Designing an antibody Fv against a Sporolactobacillus DNA-packaging protein

The target is a DNA-packaging protein from Sporolactobacillus, or possibly one domain of it.

Target sequence: MSEPNELMTLDELKTRLGITDDSQNDKLQIDLDDAVAEACDWCHRDFYDSDGNPAMPEPIKKGITLLIKIDQSADPADAAVISESIGGMSQTFSADPTARYGRVHALWKPYRKVRFV

Starting Fv: VH: DVQLQESGPSLVKPSQTLSLTCSVTGDSYGSDIWSWIRKFPGNRLEYMGYVDYDGDTYYNPSLKSRISITRDTSKNQYYLDLNSVTTEDTATYYCANYAGRYWGQGTLVTVSA VL: DIVLTQSPATLSVTPGNSVSLSCRASQSIGVRLHWYQQKSHESPRLLIKYAYLRRSGIPSRFRGRGRGTRFRLSINSVETEDFGMYFCQQDKSEPLTFGGGTKLEIK

The predicted pose of the binder on its target:
Amino acid sequence: MSEPNELMTLDELKTRLGITDDSQNDKLQIDLDDAVAEACDWCHRDFYDSDGNPAMPEPIKKGITLLIKIDQSADPADAAVISESIGGMSQTFSADPTARYGRVHALWKPYRKVRFV
Amino acid sequence: DVQLQESGPSLVKPSQTLSLTCSVTGDSYGSDIWSWIRKFPGNRLEYMGYVDYDGDTYYNPSLKSRISITRDTSKNQYYLDLNSVTTEDTATYYCANYAGRYWGQGTLVTVSA
Amino acid sequence: DIVLTQSPATLSVTPGNSVSLSCRASQSIGVRLHWYQQKSHESPRLLIKYAYLRRSGIPSRFRGRGRGTRFRLSINSVETEDFGMYFCQQDKSEPLTFGGGTKLEIK
Repeated sequence: MSEPNELMTLDELKTRLGITDDSQNDKLQIDLDDAVAEACDWCHRDFYDSDGNPAMPEPIKKGITLLIKIDQSADPADAAVISESIGGMSQTFSADPTARYGRVHALWKPYRKVRFV
Repeated sequence: DVQLQESGPSLVKPSQTLSLTCSVTGDSYGSDIWSWIRKFPGNRLEYMGYVDYDGDTYYNPSLKSRISITRDTSKNQYYLDLNSVTTEDTATYYCANYAGRYWGQGTLVTVSA
Repeated sequence: DIVLTQSPATLSVTPGNSVSLSCRASQSIGVRLHWYQQKSHESPRLLIKYAYLRRSGIPSRFRGRGRGTRFRLSINSVETEDFGMYFCQQDKSEPLTFGGGTKLEIK
């Protein structure tokens, strides 16, 4: 028995990652739930519409997928290269932590609410 | 990885100002909002306030006239000042990011004559 | 202020058994309910965000559910490291508030 992630399903994540077997489902579900929470926190939104239905935009889901790919990297240099490749950039090496997640945040930024206003 | 460390005095006299510093190291995962929370004897938690990435602050109305939260972004430090303390302000003080993923270890502050 | 009422105040359980902790909000908070664990002499540890999203490093035996005003944290097959305080917290409306806590202790 599990509580499915309403905002983005494990099947959606597996499809985007090209994963067809069930051998890593428990780990992938943990990673997915954590990444969805990060997106909601970063955007200051819960991504449910006015009727209470899940309504997570595609760029948020794309960023979640990218975040999981970046975090699966064992080498910080590889994580930075992965981020820049998805953005269409040539391979570059960066130690700047904001470069590691820069493409993720670029995908999410149009949906980020101002916390107070 | 992000680490938070509270520092400041452990004993403050009534009517004085309680001043604490939160030092942040490592890379936040896009979190720019830093909070102060305190835990009273008896396990009651109180959210005190925060400062956001634009420098705007929020203060719990119960503390509004006494609390100030400020920052020095060049040092990555965040400060709590609580004026005119009484023994009712004795608590363990925590800094944390707004989302609650990162917490300092907490510092016990006793207000006593 | 939104009041979060946690029950029971204390819950005694034998390791290996399952428990469910309750948090009730004084008004609807949608899914804006988060769960923390706090063991003696430690800082709060975030377990669950937005009612059901388990954070990285949190064992799968922890599960959250609920919406609106009624929320539960389930711990399947309690382990000895799970004993301690559990708090719910809301961020739907300022001031952000915490529940009074549930102490999970060995029976």

The site covers an acidic helix running through Asp34, Glu38 and Asp41, the loop after it with His44, Asp46 and Tyr48, neighboring helices, and both ends of the chain, including Arg112 and Arg115. Binder residues are marked HC (heavy chain) or LC (light chain) and numbered sequentially along each chain; unmarked residues belong to the target.

Nothing here was measured in a lab: every structure and outcome is computed. Each step makes one or more swaps in the parent, the best design so far, and is compared with it.

1. The outcome of LC Arg32→Ile is a large predicted loss of binding. In the parent, this CDR-L1 arginine lies against Asp46 and forms a salt bridge with it, despite sitting near the like charge of Arg115. The variant cannot be placed reliably on the target. Isoleucine is short and uncharged, so losing the pairing with Asp46 probably outweighs any relief from repulsion.

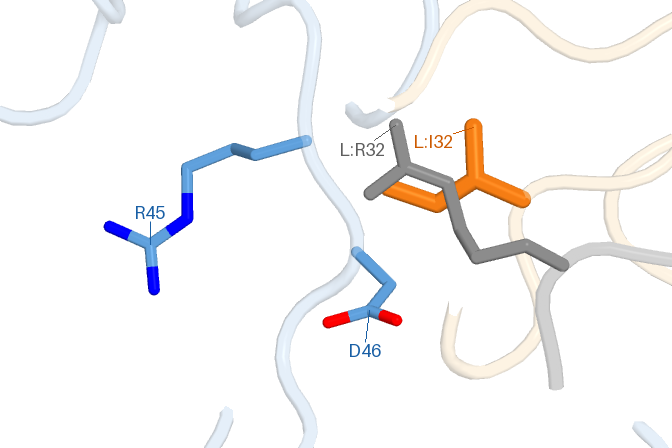
LC Arg32→Ile near Arg45 and Asp46, with the old side chain gray, the new one orange and target residues blue. The close-ups each come from a single predicted structure, whose polar contacts are dashed; the description keeps to bonds found in a majority of the models.

2. Bearing HC Asp27→Phe + HC Ile33→Lys + LC Arg55→Lys, the binder is predicted to bind far less strongly. The Fv shifts on the target. HC Phe27 grazes Met1, whereas the aspartate rested on Pro97, and HC Lys33 loses a faint contact with His44. LC Lys55 only brushes Glu3, giving up the arginine's salt bridges to Asp34, Glu38 and Asp41. That loss is a plausible cause, but the swaps cannot be separated here.

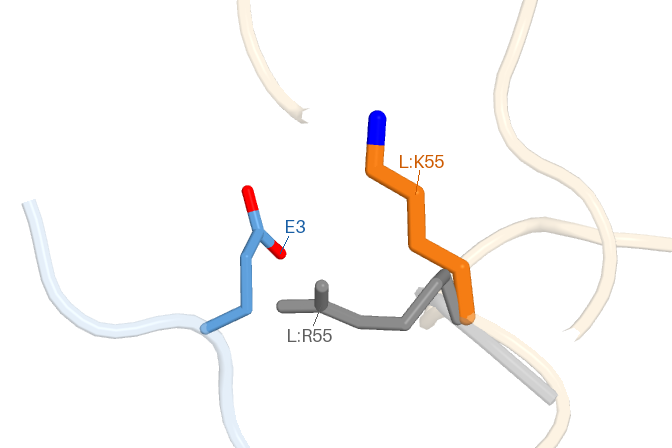
LC Arg55→Lys with Glu3, the old binder laid onto the new pose.

3. Variant LC Arg55→His, set against the target: a large drop in predicted affinity. With this CDR-L2 swap alone, no dependable binding arrangement emerges. Histidine is shorter and mostly neutral, a poor match for Asp34, Glu38 and Asp41. Together with step 2, this suggests that the acidic helix suits arginine's long reach and broad charged tip.

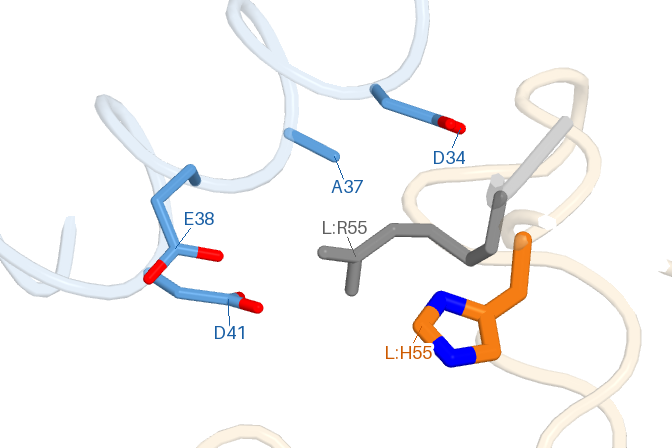
LC Arg55→His beside Asp34, Ala37, Glu38 and Asp41.

4. The outcome of HC Ile33→Glu is a predicted gain in binding. Where the CDR-H1 isoleucine only skimmed His44, glutamate lies against it, hydrogen-bonds to it and forms a salt bridge with Arg112. An acid appears to suit this polar, basic patch. LC Tyr50 also adds contacts with Ala37 and the Asp41 backbone, while HC Tyr29 slips off Glu38 and Leu67. This variant becomes the parent.

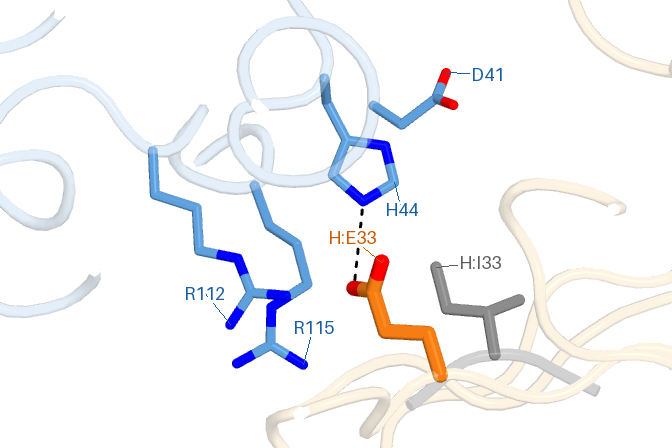
HC Ile33→Glu among Asp41, His44, Arg112 and Arg115.

5. Bearing LC Lys49→Ile, the binder is expected to bind much more weakly. This framework lysine rests on Ala37 and forms a salt bridge with Asp41, and without it the model finds no convincing complex. Isoleucine could cover an alanine but offers nothing to a carboxylate, so the charge is probably what matters.

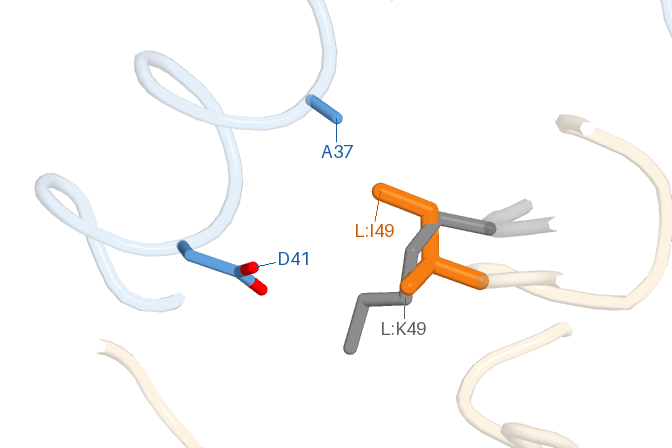
LC Lys49→Ile beside Ala37 and Asp41.

6. Variant HC Asp52→Glu, set against the target: no change in predicted affinity. Both acids make only glancing contact with Arg115 from CDR-H2. The extra methylene preserves the charge and creates no firm interaction, so the parent stays.

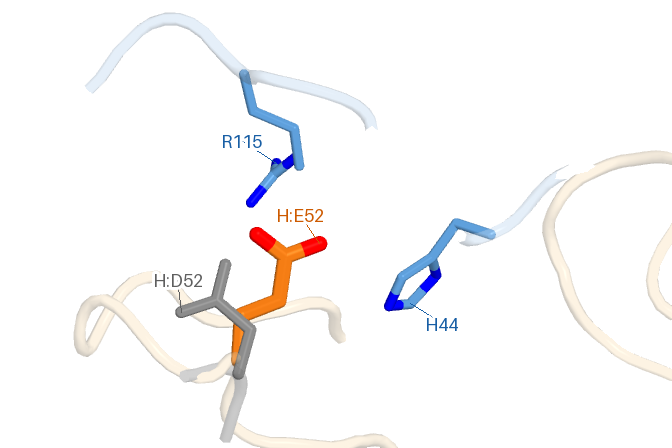
HC Asp52→Glu near His44 and Arg115.

7. The outcome of LC Tyr52→Arg is a large loss of modelled binding. The CDR-L2 tyrosine lies along Glu3, Pro4 and Asn5 and hydrogen-bonds to Tyr48. Arginine instead forms a salt bridge with Glu6, and the Fv moves. The heavy chain gains contacts with Trp42 and Arg115, but the light chain gives up others at Asp34, Val36 and Asp46. The new ion pair apparently cannot replace the ring's fit.

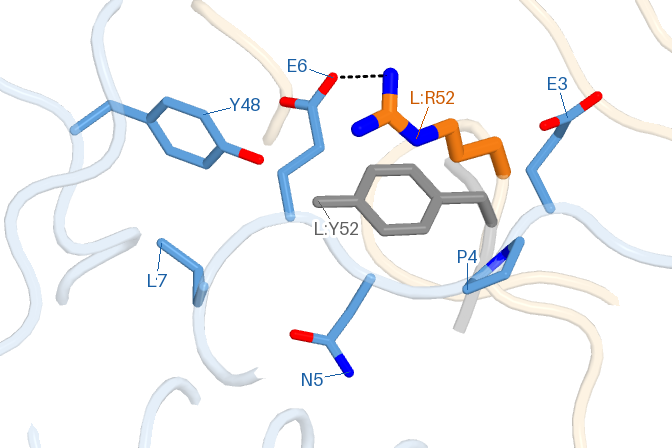
LC Tyr52→Arg with Glu3, Pro4, Asn5, Glu6, Leu7 and Tyr48.

8. Bearing HC Asp32→Gln, the binder has essentially unchanged predicted strength. The CDR-H1 aspartate's salt bridge to Arg112 disappears, and glutamine finds no lasting partner. That bridge seems dispensable, perhaps because HC Glu33 also pairs with Arg112 in the parent. The swap is not kept.

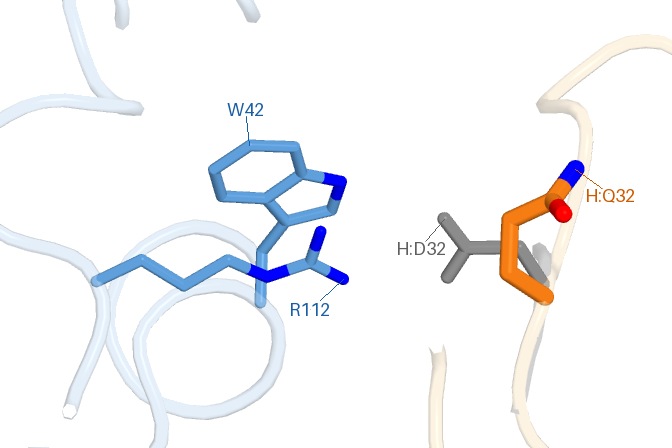
HC Asp32→Gln near Trp42 and Arg112.

9. Variant HC Tyr53→Thr + LC Leu53→Arg + LC Ser56→Asn, set against the target: a steep fall in predicted affinity. In the parent, HC Tyr53 leans on Arg112, LC Leu53 nestles among Asn5, Asp33, Val36 and Ala37, and LC Ser56 makes a backbone hydrogen bond with Asp34. The variant has no reliable placement. Arginine may fit badly in the leucine's partly hydrophobic niche, though no swap is tested alone.

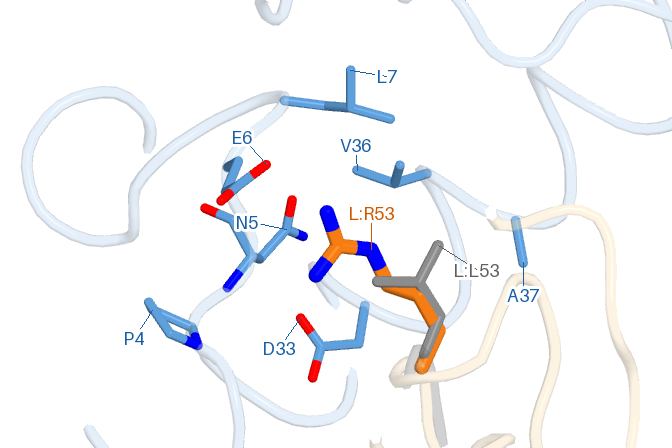
LC Leu53→Arg, the variant laid onto the earlier design's pose, with Pro4, Asn5, Glu6, Leu7, Asp33, Val36 and Ala37.

10. The outcome of HC Tyr53→Glu + HC Tyr98→Arg + LC Val31→Thr is a gain in predicted binding. HC Glu53 turns the tyrosine's contact with Arg112 into a salt bridge. In CDR-H3, HC Arg98 still lies against His44 and adds hydrogen bonds to it and to the Asp41 backbone, although it sits near the like charge of Arg115. LC Thr31 keeps valine's contact with Tyr48 and adds backbone and side-chain hydrogen bonds with Asp46. Meanwhile HC Asp32 and HC Glu33 release Arg112, and HC Glu33 and HC Asp52 pair with Arg115. Better polar matching probably explains the gain, but no single swap can take the credit. All three carry forward in the new parent.

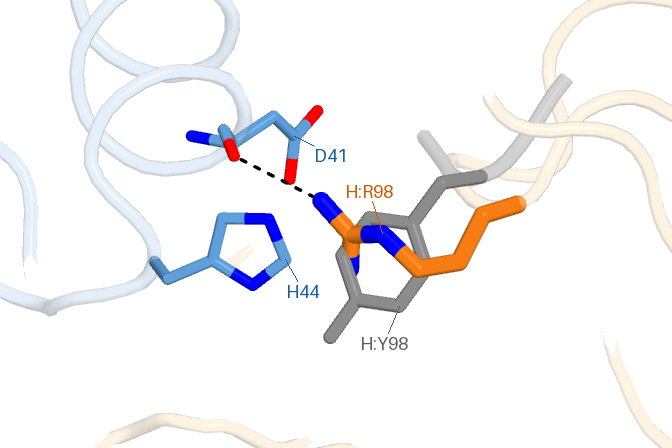
HC Tyr98→Arg beside Asp41 and His44.

11. Bearing HC Glu33→Ile + HC Arg98→Phe + LC Ile29→Val, the binder is predicted to bind far less strongly. HC Ile33 loses the hydrogen bond to His44 and the salt bridge to Arg115. HC Phe98 touches His44 but cannot make the arginine's hydrogen bonds, and LC Val29 loses a marginal contact with Asp46. The Fv shifts, loosening the hold of LC Thr31. Stripping polar partners from His44 is a likely cause, consistent with step 4, although the swaps are confounded.

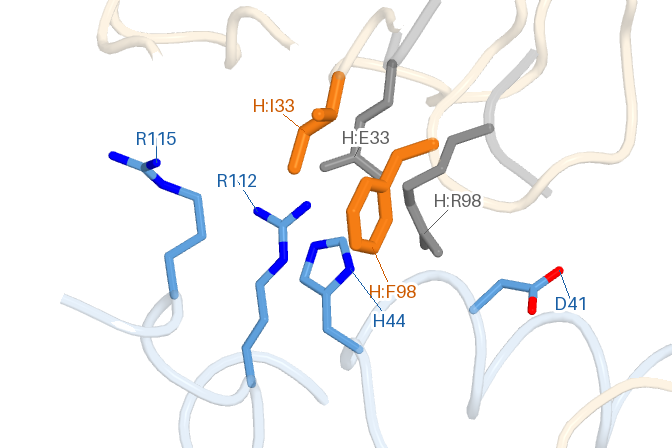
HC Arg98→Phe and HC Glu33→Ile with Asp41, His44, Arg112 and Arg115.

12. Variant LC Thr31→His, set against the target: about the same predicted affinity. Histidine keeps the backbone hydrogen bond with Asp46 and lies against Asp46 and Tyr48. Threonine's side-chain hydrogen bond goes, as does the salt bridge from LC Arg67 to Glu6. The hydroxyl therefore seems inessential, but the parent keeps threonine.

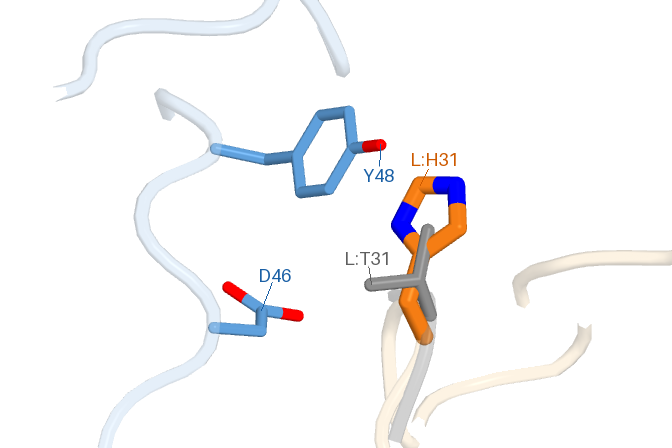
LC Thr31→His beside Asp46 and Tyr48.

13. The outcome of HC Ser28→Tyr is no real change in computed binding. Neither side chain at this CDR-H1 position makes lasting contact with the target, which probably explains the tolerance. Nearby, HC Tyr29 and HC Ser31 pick up hydrogen bonds to His105 and Arg112 respectively, without evident benefit. The parent stands.

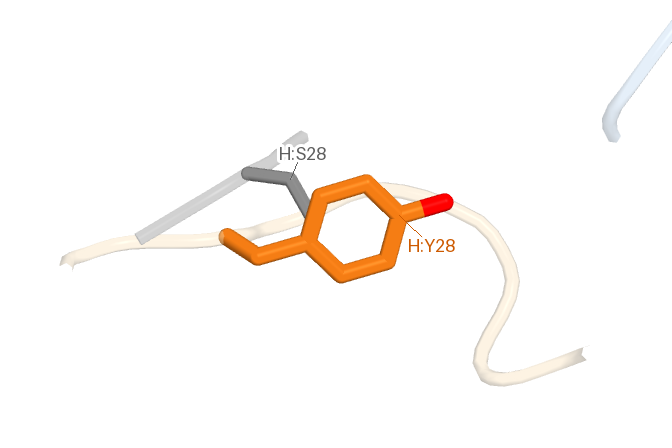
HC Ser28→Tyr, with no target residue close enough to be drawn.

14. Bearing HC Gly30→Leu, the binder is expected to bind with unchanged strength. This CDR-H1 glycine only grazes Trp42 and His105, whereas leucine reaches Glu38, Leu67 and His105. HC Asp32 and HC Glu33 also regain salt bridges to Arg112. The contacts do not explain why these additions bring no gain, and the swap is set aside.

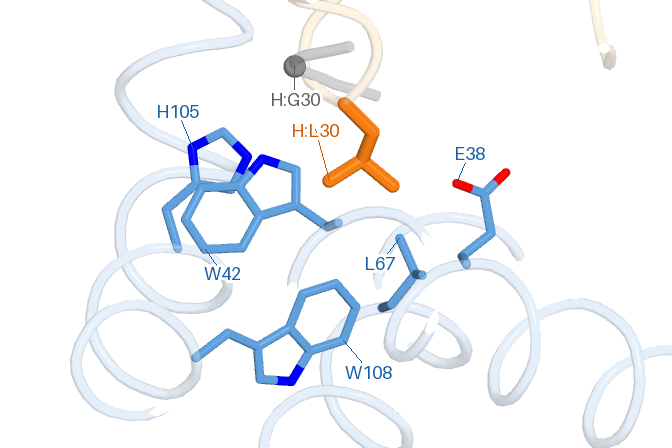
HC Gly30→Leu among Glu38, Trp42, Leu67, His105 and Trp108.

15. Variant HC Glu53→Asp, set against the target: no real change in predicted affinity. The shorter CDR-H2 acid still forms the salt bridge with Arg112, while HC Glu33 switches from Arg115 to Arg112. This basic patch seems to accept several arrangements of acids. Glutamate stays in the parent.

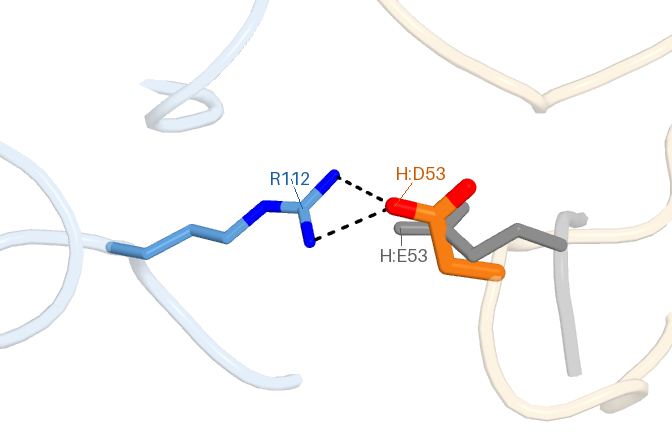
HC Glu53→Asp beside Arg112.

16. The outcome of HC Gly30→Ser is no appreciable change in modelled binding. Serine trades glycine's faint contacts with Trp42 and His105 for an equally faint one with Glu38, and LC Arg63 picks up Met1. With leucine also neutral, this position seems to contribute little through its side chain. Glycine is retained.

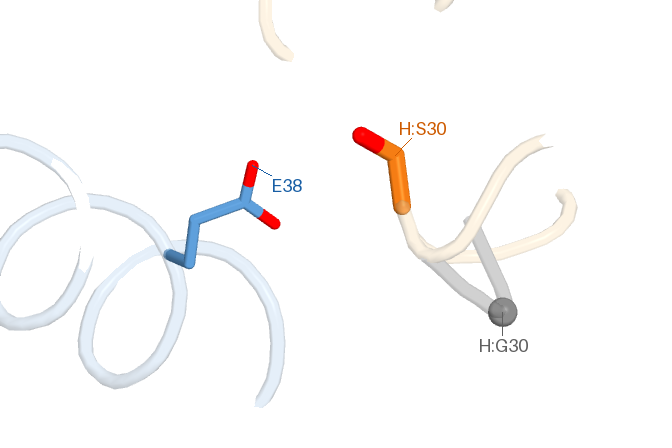
HC Gly30→Ser with Glu38, the old binder laid onto the new pose.

17. Bearing HC Ala99→Asn + LC Lys49→His + LC Ser56→Val, the binder is predicted to bind much less strongly. HC Asn99 adds a hydrogen bond to alanine's contact with Asp41, and LC Val56 sits more closely against Ile30 and Asp34 than serine did. LC His49 still touches Ala37 but loses the salt bridge to Asp41. HC Arg101 and LC Arg55 gain bridges to Asp34, yet these do not rescue the variant. Step 5 points to the missing lysine, though the other swaps may contribute.

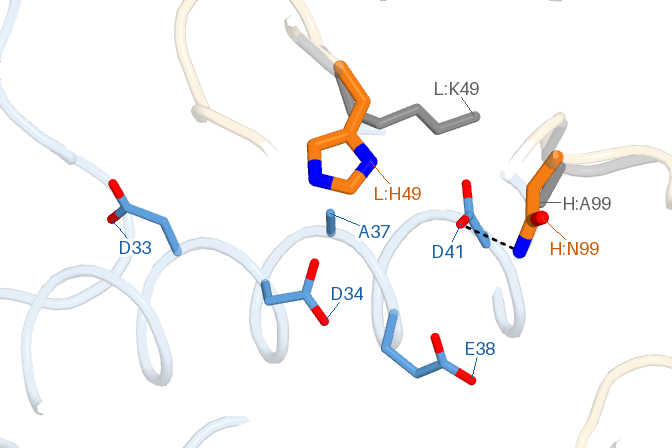
LC Lys49→His and HC Ala99→Asn with Asp33, Asp34, Ala37, Glu38 and Asp41.

The best design is the one from step 10, carrying HC Ile33→Glu + HC Tyr53→Glu + HC Tyr98→Arg + LC Val31→Thr. It is predicted to bind far better than the starting Fv, and its interface is modelled with confidence.

Final Fv: VH: DVQLQESGPSLVKPSQTLSLTCSVTGDSYGSDEWSWIRKFPGNRLEYMGYVDEDGDTYYNPSLKSRISITRDTSKNQYYLDLNSVTTEDTATYYCANRAGRYWGQGTLVTVSA VL: DIVLTQSPATLSVTPGNSVSLSCRASQSIGTRLHWYQQKSHESPRLLIKYAYLRRSGIPSRFRGRGRGTRFRLSINSVETEDFGMYFCQQDKSEPLTFGGGTKLEIK

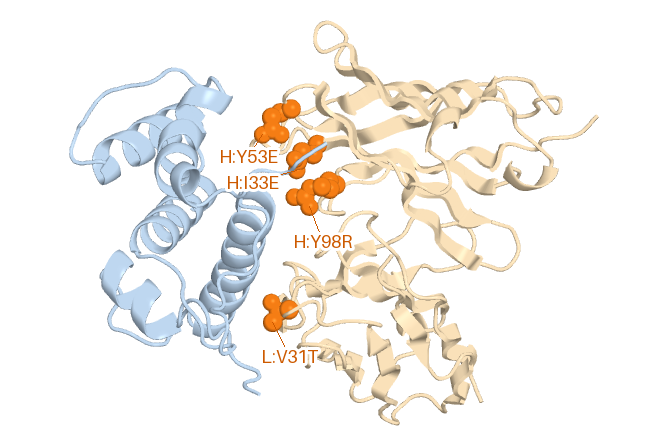
The whole final complex, with the target pale blue, the binder pale orange and side chains that differ from the start as orange spheres.

The predictions favor positive charge facing the acidic helix and its loop: LC Lys49 at Asp41, LC Arg32 beside Asp46, and LC Arg55, although that arginine's salt bridges vary between models and are not seen in the final one. HC Arg101 also pairs with Glu38 and Asp41, and LC Tyr50 covers Ala37, Cys40 and Asp41, but neither was varied. The predictions favor keeping the ring of LC Tyr52 and, less certainly, the hydrophobic LC Leu53 over Val36 and Ala37.

Around His44, Arg112 and Arg115, they favor acids and hydrogen-bonding side chains. The evidence is clearest for HC Glu33, while HC Arg98 and an acid at HC 53 are supported only in combination. HC 28, 30, 32 and 52 and LC 31 tolerate the swaps tried, without gain. The changes that the predictions argue against are removing the light chain's key positive charges, surrounding His44 with hydrophobic side chains, and giving up a well-seated ring for a new salt bridge.